Q: What is the starting design, and how does it sit on its target?

A: It is a 71-residue minibinder against a thioredoxin-dependent peroxiredoxin from Bacteroidota. All structures and binding verdicts here come from computation, with no experimental measurement behind them.

Q: Here is the target: MKINETVTKFCVKDQNGNEINSENLMGKKWVLYFYPKDMTPGCTQQACNIRDNYSLLKKHGIEIFGVSMDTAEKHQKFIEKYTLPFPLIVDTDKKLIDLFVTWGEKSFLGKVFNGILRKTFLINEENKIHYIIEKPKVKDHVQEILTHFGINS

And here is the starting binder: DDYNLDYDVPVEEYIDPDMPLDEAFERLYKNGFTAEEAGIALSKRAGLDDDEAYEFIDDADEYAEQFLENQ

Folding the sequences together gives this model.
């Protein structure tokens, strides 16, 4: 998916089996953020930043969804432990990861491996990709989202 | 509620100050430290800022899961 491209239709499920259908998001600003794994320090900091600023997202009518390959049970535990007020999509089969091209090469201490690239997709009211945050700062994630939607506090 | 990157992981008995970081990470992991604990300690040794440290520690966990748990 690229900037100004219409989001390819999808239907996926959150941690509770609730359906998230992309066609039902027409008319709203919405965000998909892809992260490697529940409960790790960076992914937790990112989710907690969203939690702590969730009222600000709601004030501006922005829906937000997290996406990882973790199971529904792992998502439920993550949400419960950190009191996350937003849904986490269960993408164990990489449906959204493949669609948004968020699987790629990473390195750690000179060793190369593949995994989920931390990217955040800002999608407008017409289901078009408005912006892509390629390397979100986990401590400033909501502020980056608002800035790129053109919302100045 | 948030992670504390300032947590002091006691690694000095297991690794030398001049040990290459890749060797140090695997030594800590094999000696029972979690990937997160090893990642925190080595992010400090590498002088990473908070944003860099969070990414480093997450990458450490992913690397360990893919290559060390199965080896």
């Amino acid at each position: 998916m690229k900037i100004n491209e219409t989001v390819t239709k999808f239907c996926v499920k959150d941690q509770n089996g609730n359906e998230i259908n992309s066609e039902n998001l027409m008319g709203k600003k919405w965000v998909l953020y892809f992260y490697p794994k529940d409960m790790t320090p960076g992914c937790t900091q990112q989710a907690c930043n969203i939690r702590d600023n969730y009222s600000l997202l709601k004030k501006h009518g922005i829906e937000i969804f997290g996406v990882s390959m973790d199971t529904a049970e792992k998502h439920q535990k993550f949400i419960e432990k950190y009191t996350l007020p937003f849904p986490l999509i269960v993408d164990t089969d990489k449906k959204l990861i493949d669609l948004f091209v968020t699987w790629g090469e990473k390195s750690f201490l000179g060793k190369v491996f593949n995994g989920i690239l931390r990217k955040t997709f800002l999608i407008n009211e017409e289901n078009k990709i408005h912006y892509i945050i390629e390397k979100p700062k986990v401590k400033d994630h909501v502020q980056e989202i608002l800035t790129h939607f053109g919302i100045n506090s | 509620d948030d992670y504390n990157l300032d947590y002091d992981v006691p690694v000095e008995e297991y690794i030398d100050p001049d040990m290459p970081l890749d060797e140090a990470f695997e030594r800590l992991y094999k000696n029972g430290f979690t990937a997160e604990e090893a990642g925190i300690a080595l992010s400090k040794r590498a002088g990473l800022d908070d944003d860099e440290a969070y990414e480093f520690i997450d990458d450490a966990d992913e690397y360990a899961e893919q290559f060390l748990e199965n080896q």

Which parts meet?

A: The binder's third helix makes most of the contacts. Its Tyr54 and Asp58 sit by the target helix beginning at Pro41, while its Phe56, Ala60 and Tyr63 meet the target's Phe108. Binder carboxylates pair with the target's Lys37, Lys106, Arg118 and Lys139. This design is the first template, the best so far, on which each candidate is built. Substituted residues are always the binder's, and their contact partners the target's.

Q: What happens with Phe56→Ala, Ala60→Glu and Glu65→Tyr?

A: The combination is predicted to be severely damaging. No reliable pose emerges, so explanations are tentative. Shrinking Phe56 and placing a charge at 60 may spoil the hydrophobic contact with Phe108, and tyrosine cannot replace Glu65's salt bridge to Lys37.

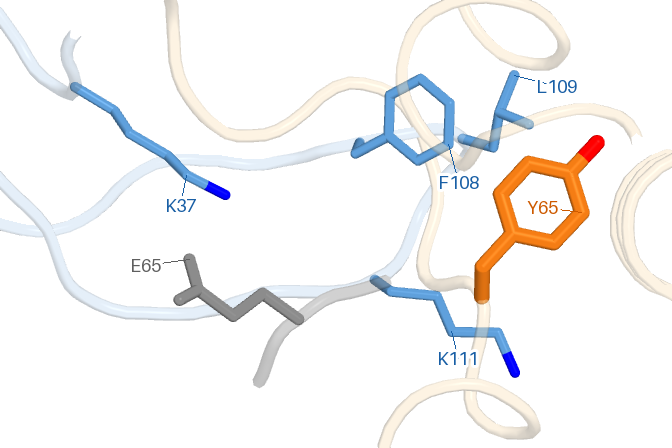
Glu65→Tyr laid onto the template's pose, with the old side chain gray, the new one orange, and target Lys37, Phe108, Leu109 and Lys111 blue. The close-ups each come from a single predicted structure, whose polar contacts are dashed; the description keeps to bonds found in a majority of the models.

Q: And Asp2→Val, Asp58→Leu and Phe67→Val?

A: This candidate is predicted to bind worse. Asp58 hydrogen-bonds to Thr40 and the backbone of Gly42 and Cys43, and pairs with Arg118. Leucine, lacking polar side-chain atoms, only rests against Pro36. Val67 loses Phe113, and Val2 just grazes Pro41.

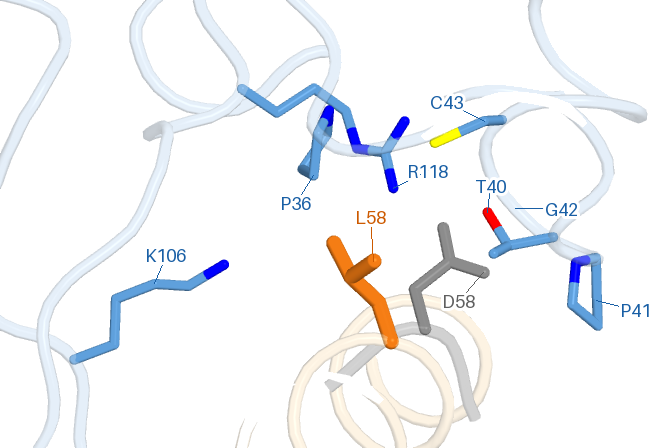
Asp58→Leu with target Thr40, Gly42, Cys43 and Arg118.

Q: How about Phe56→Lys with Glu65→Gln?

A: The pair comes out behind in the prediction. Lys56 keeps Phe108 but loses Leu109, which also slips from the binder's Asp22 and Phe25. Gln65 turns the Lys37 salt bridge into a hydrogen bond.

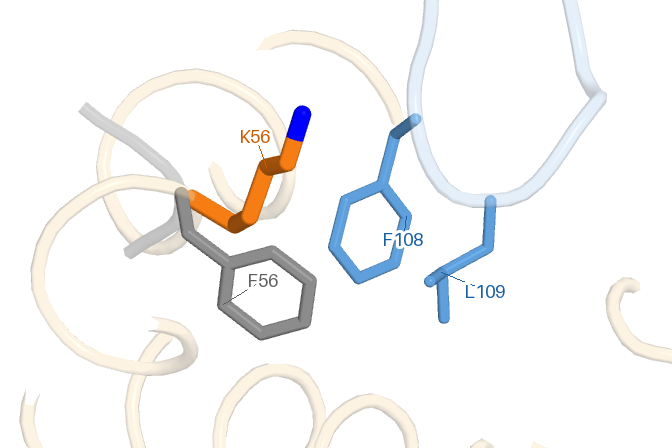
Phe56→Lys with target Phe108 and Leu109.

Q: What about Asp1→Asn, Asp51→Met and Ile57→Gln?

A: They are predicted to be damaging. Asn1 reaches Tyr82, Met51 lies along Lys137, Val138 and Lys139, and Gln57 still touches Pro41. The binder's Glu62 loses Pro36, but the contacts offer no clear explanation.

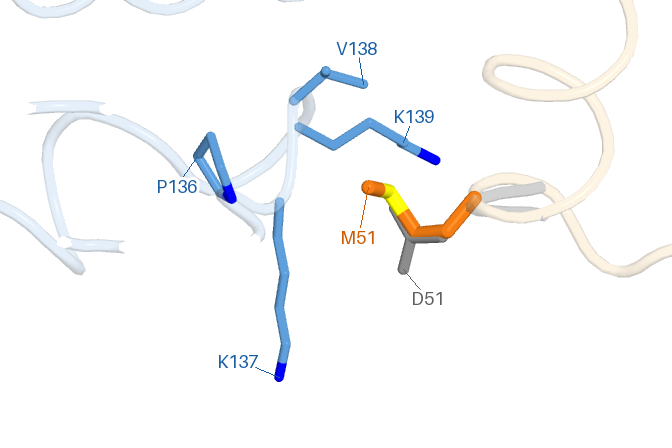
Asp51→Met with target Lys137, Val138 and Lys139.

Q: What do Tyr3→Phe and Val9→Lys do?

A: They are predicted to be tolerated, with no real change, so the template stays. Phe3 keeps Pro41 but gives up Thr40, Thr44 and the hydrogen bond to Met39's backbone, suggesting that the hydroxyl is dispensable. Position 9 makes no lasting contact either way.

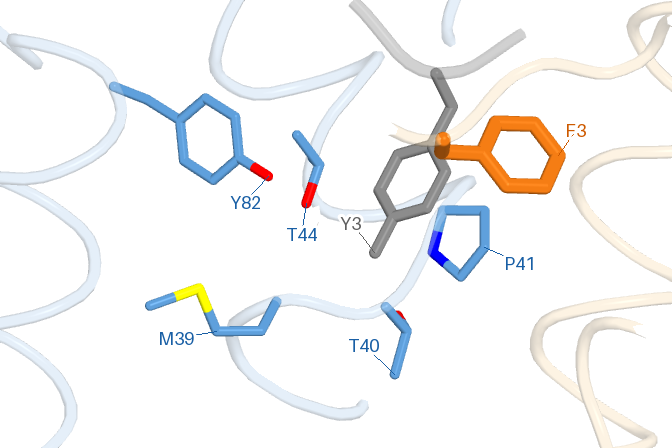
Tyr3→Phe with target Met39, Thr40, Pro41 and Thr44.

Q: And Glu62→Tyr with Gln66→His?

A: Worse binding is predicted. Tyr62 keeps Phe113 and takes over from Gln66 in hydrogen-bonding to Asn114's backbone, but forfeits Pro36 and the Lys106 salt bridge. His66 has no stable partner.

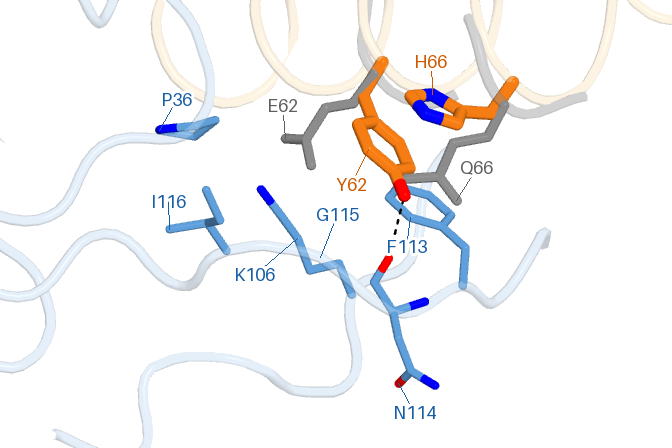
Glu62→Tyr and Gln66→His with target Lys106, Phe113 and Asn114.

Q: How do Asp1→Glu and Ala60→Leu fare?

A: They fall behind in the prediction. Glu1 is out of contact. Leu60 still meets Phe108, but the binder's Phe25 loses that ring, Phe56 loses Leu109, and Glu55 loses Arg118. The extra bulk may displace its neighbors.

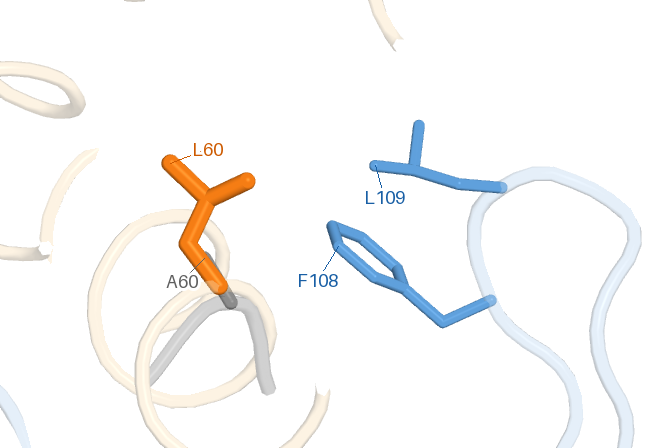
Ala60→Leu with target Phe108 and Leu109.

Q: What about Phe25→Tyr, Asp50→Glu and Tyr54→His?

A: This set is predicted to be damaging. Tyr25 retains Phe108 and Leu109, but Glu50 drops the Lys139 salt bridge. The smaller His54 no longer reaches Val138 or Lys139, nor hydrogen-bonds to Gln45.

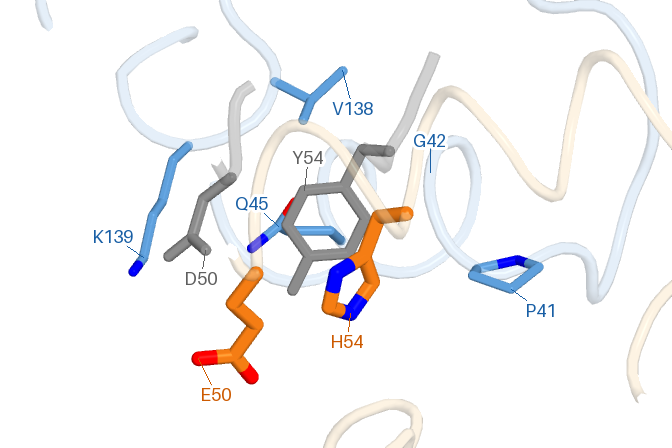
Tyr54→His and Asp50→Glu with target Gln45, Val138 and Lys139.

Q: And Asp2→Pro with Gln66→Leu?

A: The pair is predicted to be advantageous and becomes the template. Asp2 only skims Gln45, whereas Pro2 settles against Tyr82. Leu66 trades the Asn114 hydrogen bond for Phe113. Either nonpolar contact could account for the gain.

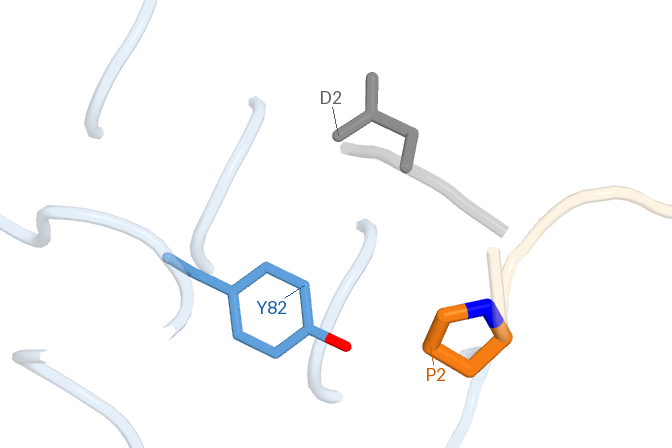
Asp2→Pro with target Tyr82, the old binder laid onto the new pose.

Q: What follows from Tyr54→Met and Glu65→Asp?

A: The prediction puts them behind. Asp65 preserves the Lys37 salt bridge, while Met54 keeps Pro41, Gly42 and Val138 but loses Gln45 and Lys139. As with histidine, tyrosine's reach and hydroxyl are probably missed.

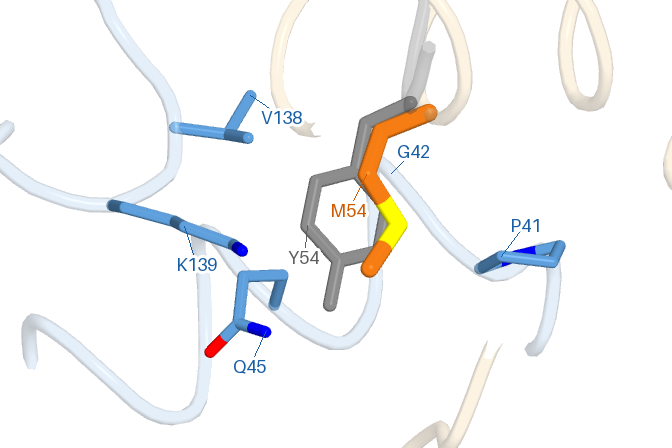
Tyr54→Met with target Pro41, Gln45, Val138 and Lys139.

Q: How about Asp59→Ile, Glu62→Tyr and Phe67→Tyr?

A: The candidate is predicted to bind worse. Ile59 adds Phe113, Tyr62 adds Gly115 and Asn114's backbone, and Tyr67 stays on Phe113. Neither 59 nor 62 now offers Lys106 a carboxylate, which may outweigh those additions.

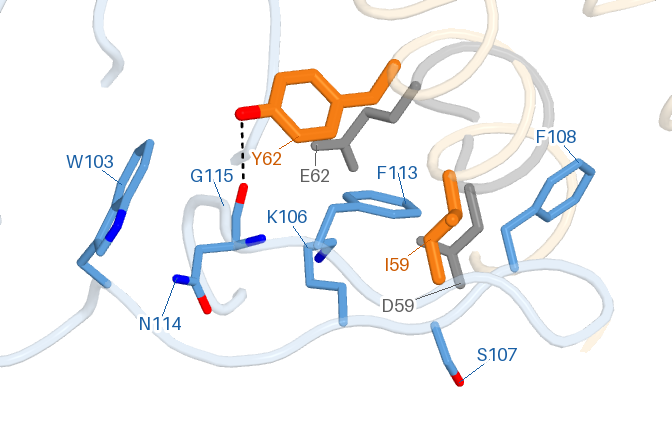
Glu62→Tyr and Asp59→Ile with target Lys106, Phe108 and Phe113.

Q: And Tyr3→Leu, Ala60→Ile and Tyr63→Ser?

A: They come out far behind in the prediction. The pose shifts: Leu3 leaves Thr44, and both Ile60 and Ser63 are off Phe108. The binder's Phe25 also loses Phe108 and Leu109. Crowding at 60 and the missing ring at 63 could both undo this hydrophobic cluster.

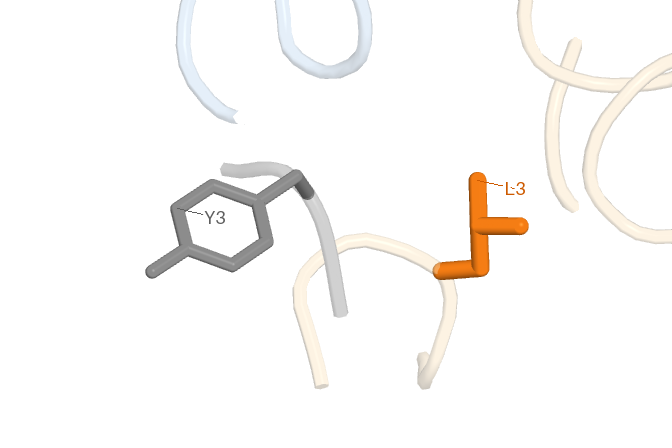
Tyr3→Leu, the old binder laid onto the new pose, with no target residue near enough to draw.

Q: What about Ile40→Leu, Asp51→Glu and Leu66→Gln?

A: This candidate is predicted to bind better, and all its substitutions enter the template. Asp51 sits near the like-charged Asp140, whereas the longer Glu51 hydrogen-bonds to the backbone of Val138 and Lys139, something methionine's side chain does not do. The restored Gln66 regains Asn114, and Leu40 stays off the interface. Glu51 is a plausible contributor, though it is not isolated.

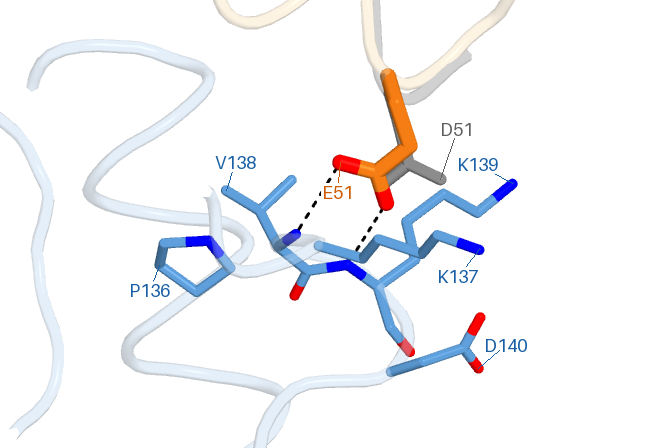
Asp51→Glu with target Val138, Lys139 and Asp140.

Q: How do Phe25→Ala, Asp50→Ser and Asp59→His fare?

A: The prediction is for worse binding. Ala25 hardly reaches Phe108 and Leu109, and Ser50 reduces the Lys139 salt bridge to a hydrogen bond. His59 gains Phe113 and Ser107's backbone but gives up charge pairing with Lys106.

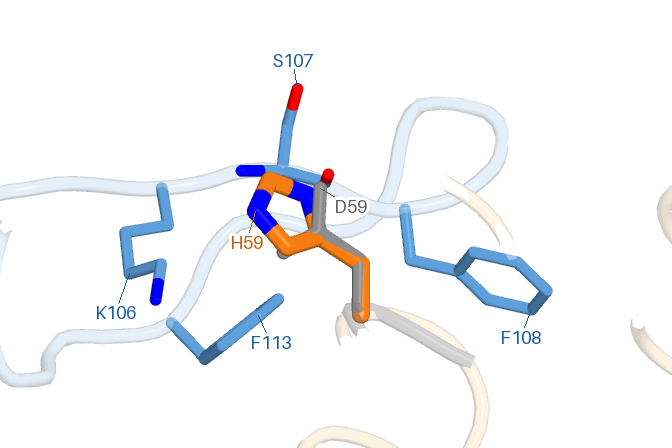
Asp59→His with target Lys106, Ser107, Phe108 and Phe113.

Q: And Asp1→Glu, Asp59→Asn and Phe67→His?

A: They come out ahead in the prediction and form the new template. Asn59 loses the Lys106 salt bridge but touches Phe113 as well as Phe108, while the binder's Glu62 still pairs with that lysine. Glu1 and His67 only brush the target. The contacts leave the gain largely unexplained.

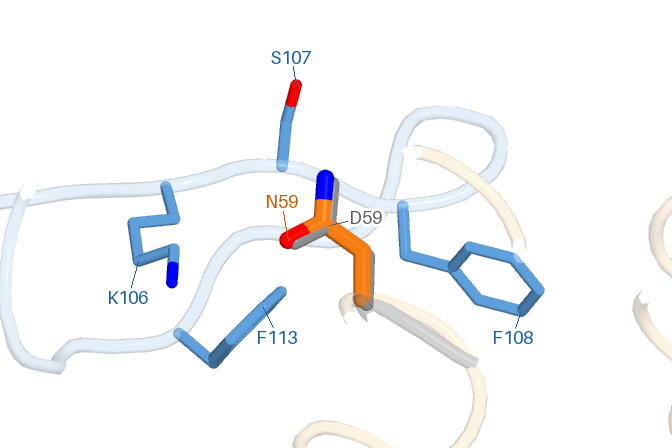
Asp59→Asn with target Lys106, Phe108 and Phe113.

Q: What happens with Ile57→Val, Glu65→Tyr and His67→Tyr?

A: Together they are predicted to be damaging. Val57 keeps Pro41, and Tyr67 engages Phe113 and Val112's backbone. Tyr65 sacrifices the Lys37 salt bridge, a possible cause.

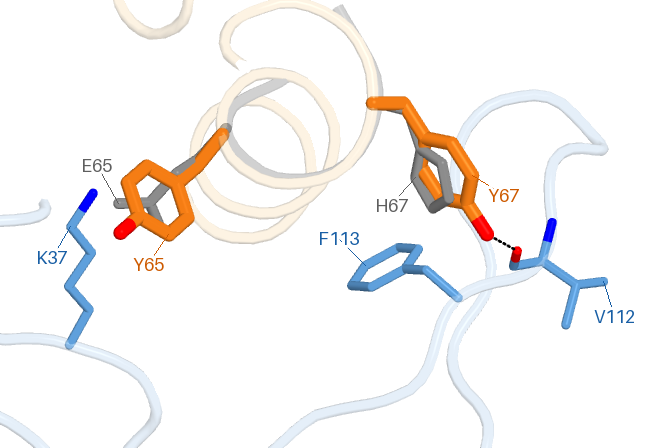
His67→Tyr and Glu65→Tyr with target Lys37, Val112 and Phe113.

Q: And Asp22→Tyr with Asn59→Glu?

A: The prediction is essentially level, so the template stands. Tyr22 adds Lys111 to its Leu109 contact. Glu59 touches the same rings as asparagine, Phe108 and Phe113, without restoring a salt bridge.

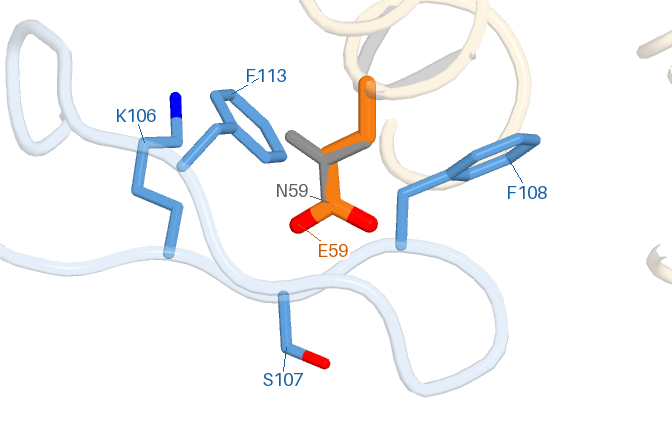
Asn59→Glu with target Lys106, Phe108 and Phe113.

Q: What about Phe56→Tyr, Asp58→Gln and Glu62→Tyr?

A: This candidate is predicted to bind much worse. Tyr56 loses Leu109. Gln58 still hydrogen-bonds to Thr40 but loses Gly42, Cys43 and Arg118; like leucine, it probably cannot replace a short carboxylate. Tyr62 spreads over more surface yet again lacks the Lys106 salt bridge.

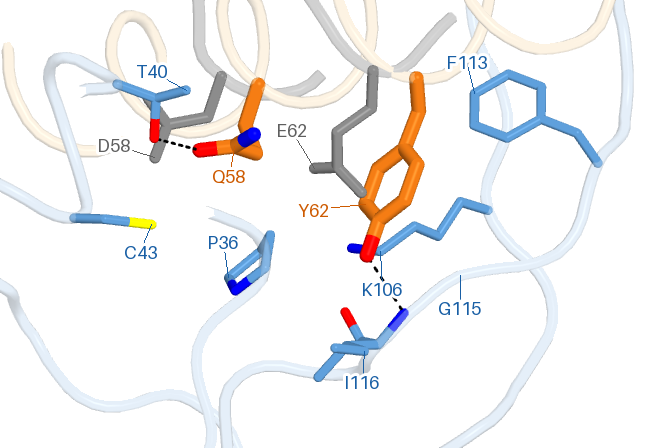
Glu62→Tyr and Asp58→Gln with target Thr40, Cys43, Lys106 and Phe113.

Q: Which design is best overall?

A: The standing template, with Asp1→Glu, Asp2→Pro, Ile40→Leu, Asp51→Glu, Asp59→Asn and Phe67→His. It has a confidently modeled interface and is predicted to bind far better than the start.

Its sequence is: EPYNLDYDVPVEEYIDPDMPLDEAFERLYKNGFTAEEAGLALSKRAGLDDEEAYEFIDNADEYAEQHLENQ

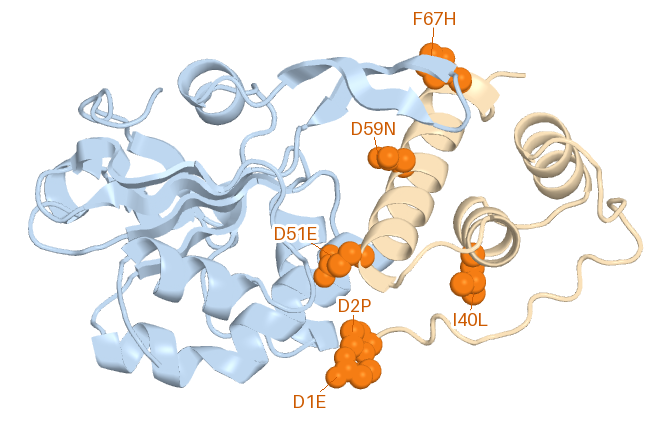
The final complex, target pale blue and binder pale orange, with side chains that differ from the start as orange spheres.

Q: What does this target want from a binder?

A: Since the substitutions come in groups, individual preferences are inferences. The predictions favor a short carboxylate at binder position 58, facing the target's Thr40, Gly42, Cys43 and Arg118, and Tyr54 spanning Pro41, Gln45 and Val138. Around the target's Phe108 and Leu109, they favor the binder's aromatic Phe25, Phe56 and Tyr63, with a small Ala60.

Acids at binder positions 50, 62 and 65 suit the target's Lys139, Lys106 and Lys37, respectively. The binder's Glu51 supplies backbone hydrogen bonds and its Pro2 a nonpolar contact, while 59 appears not to need a charge. The predictions disfavor bulk or charge at 60, replacing Tyr54, Phe56 or Asp58, and trading the salt bridges at 62 and 65 for aromatic rings.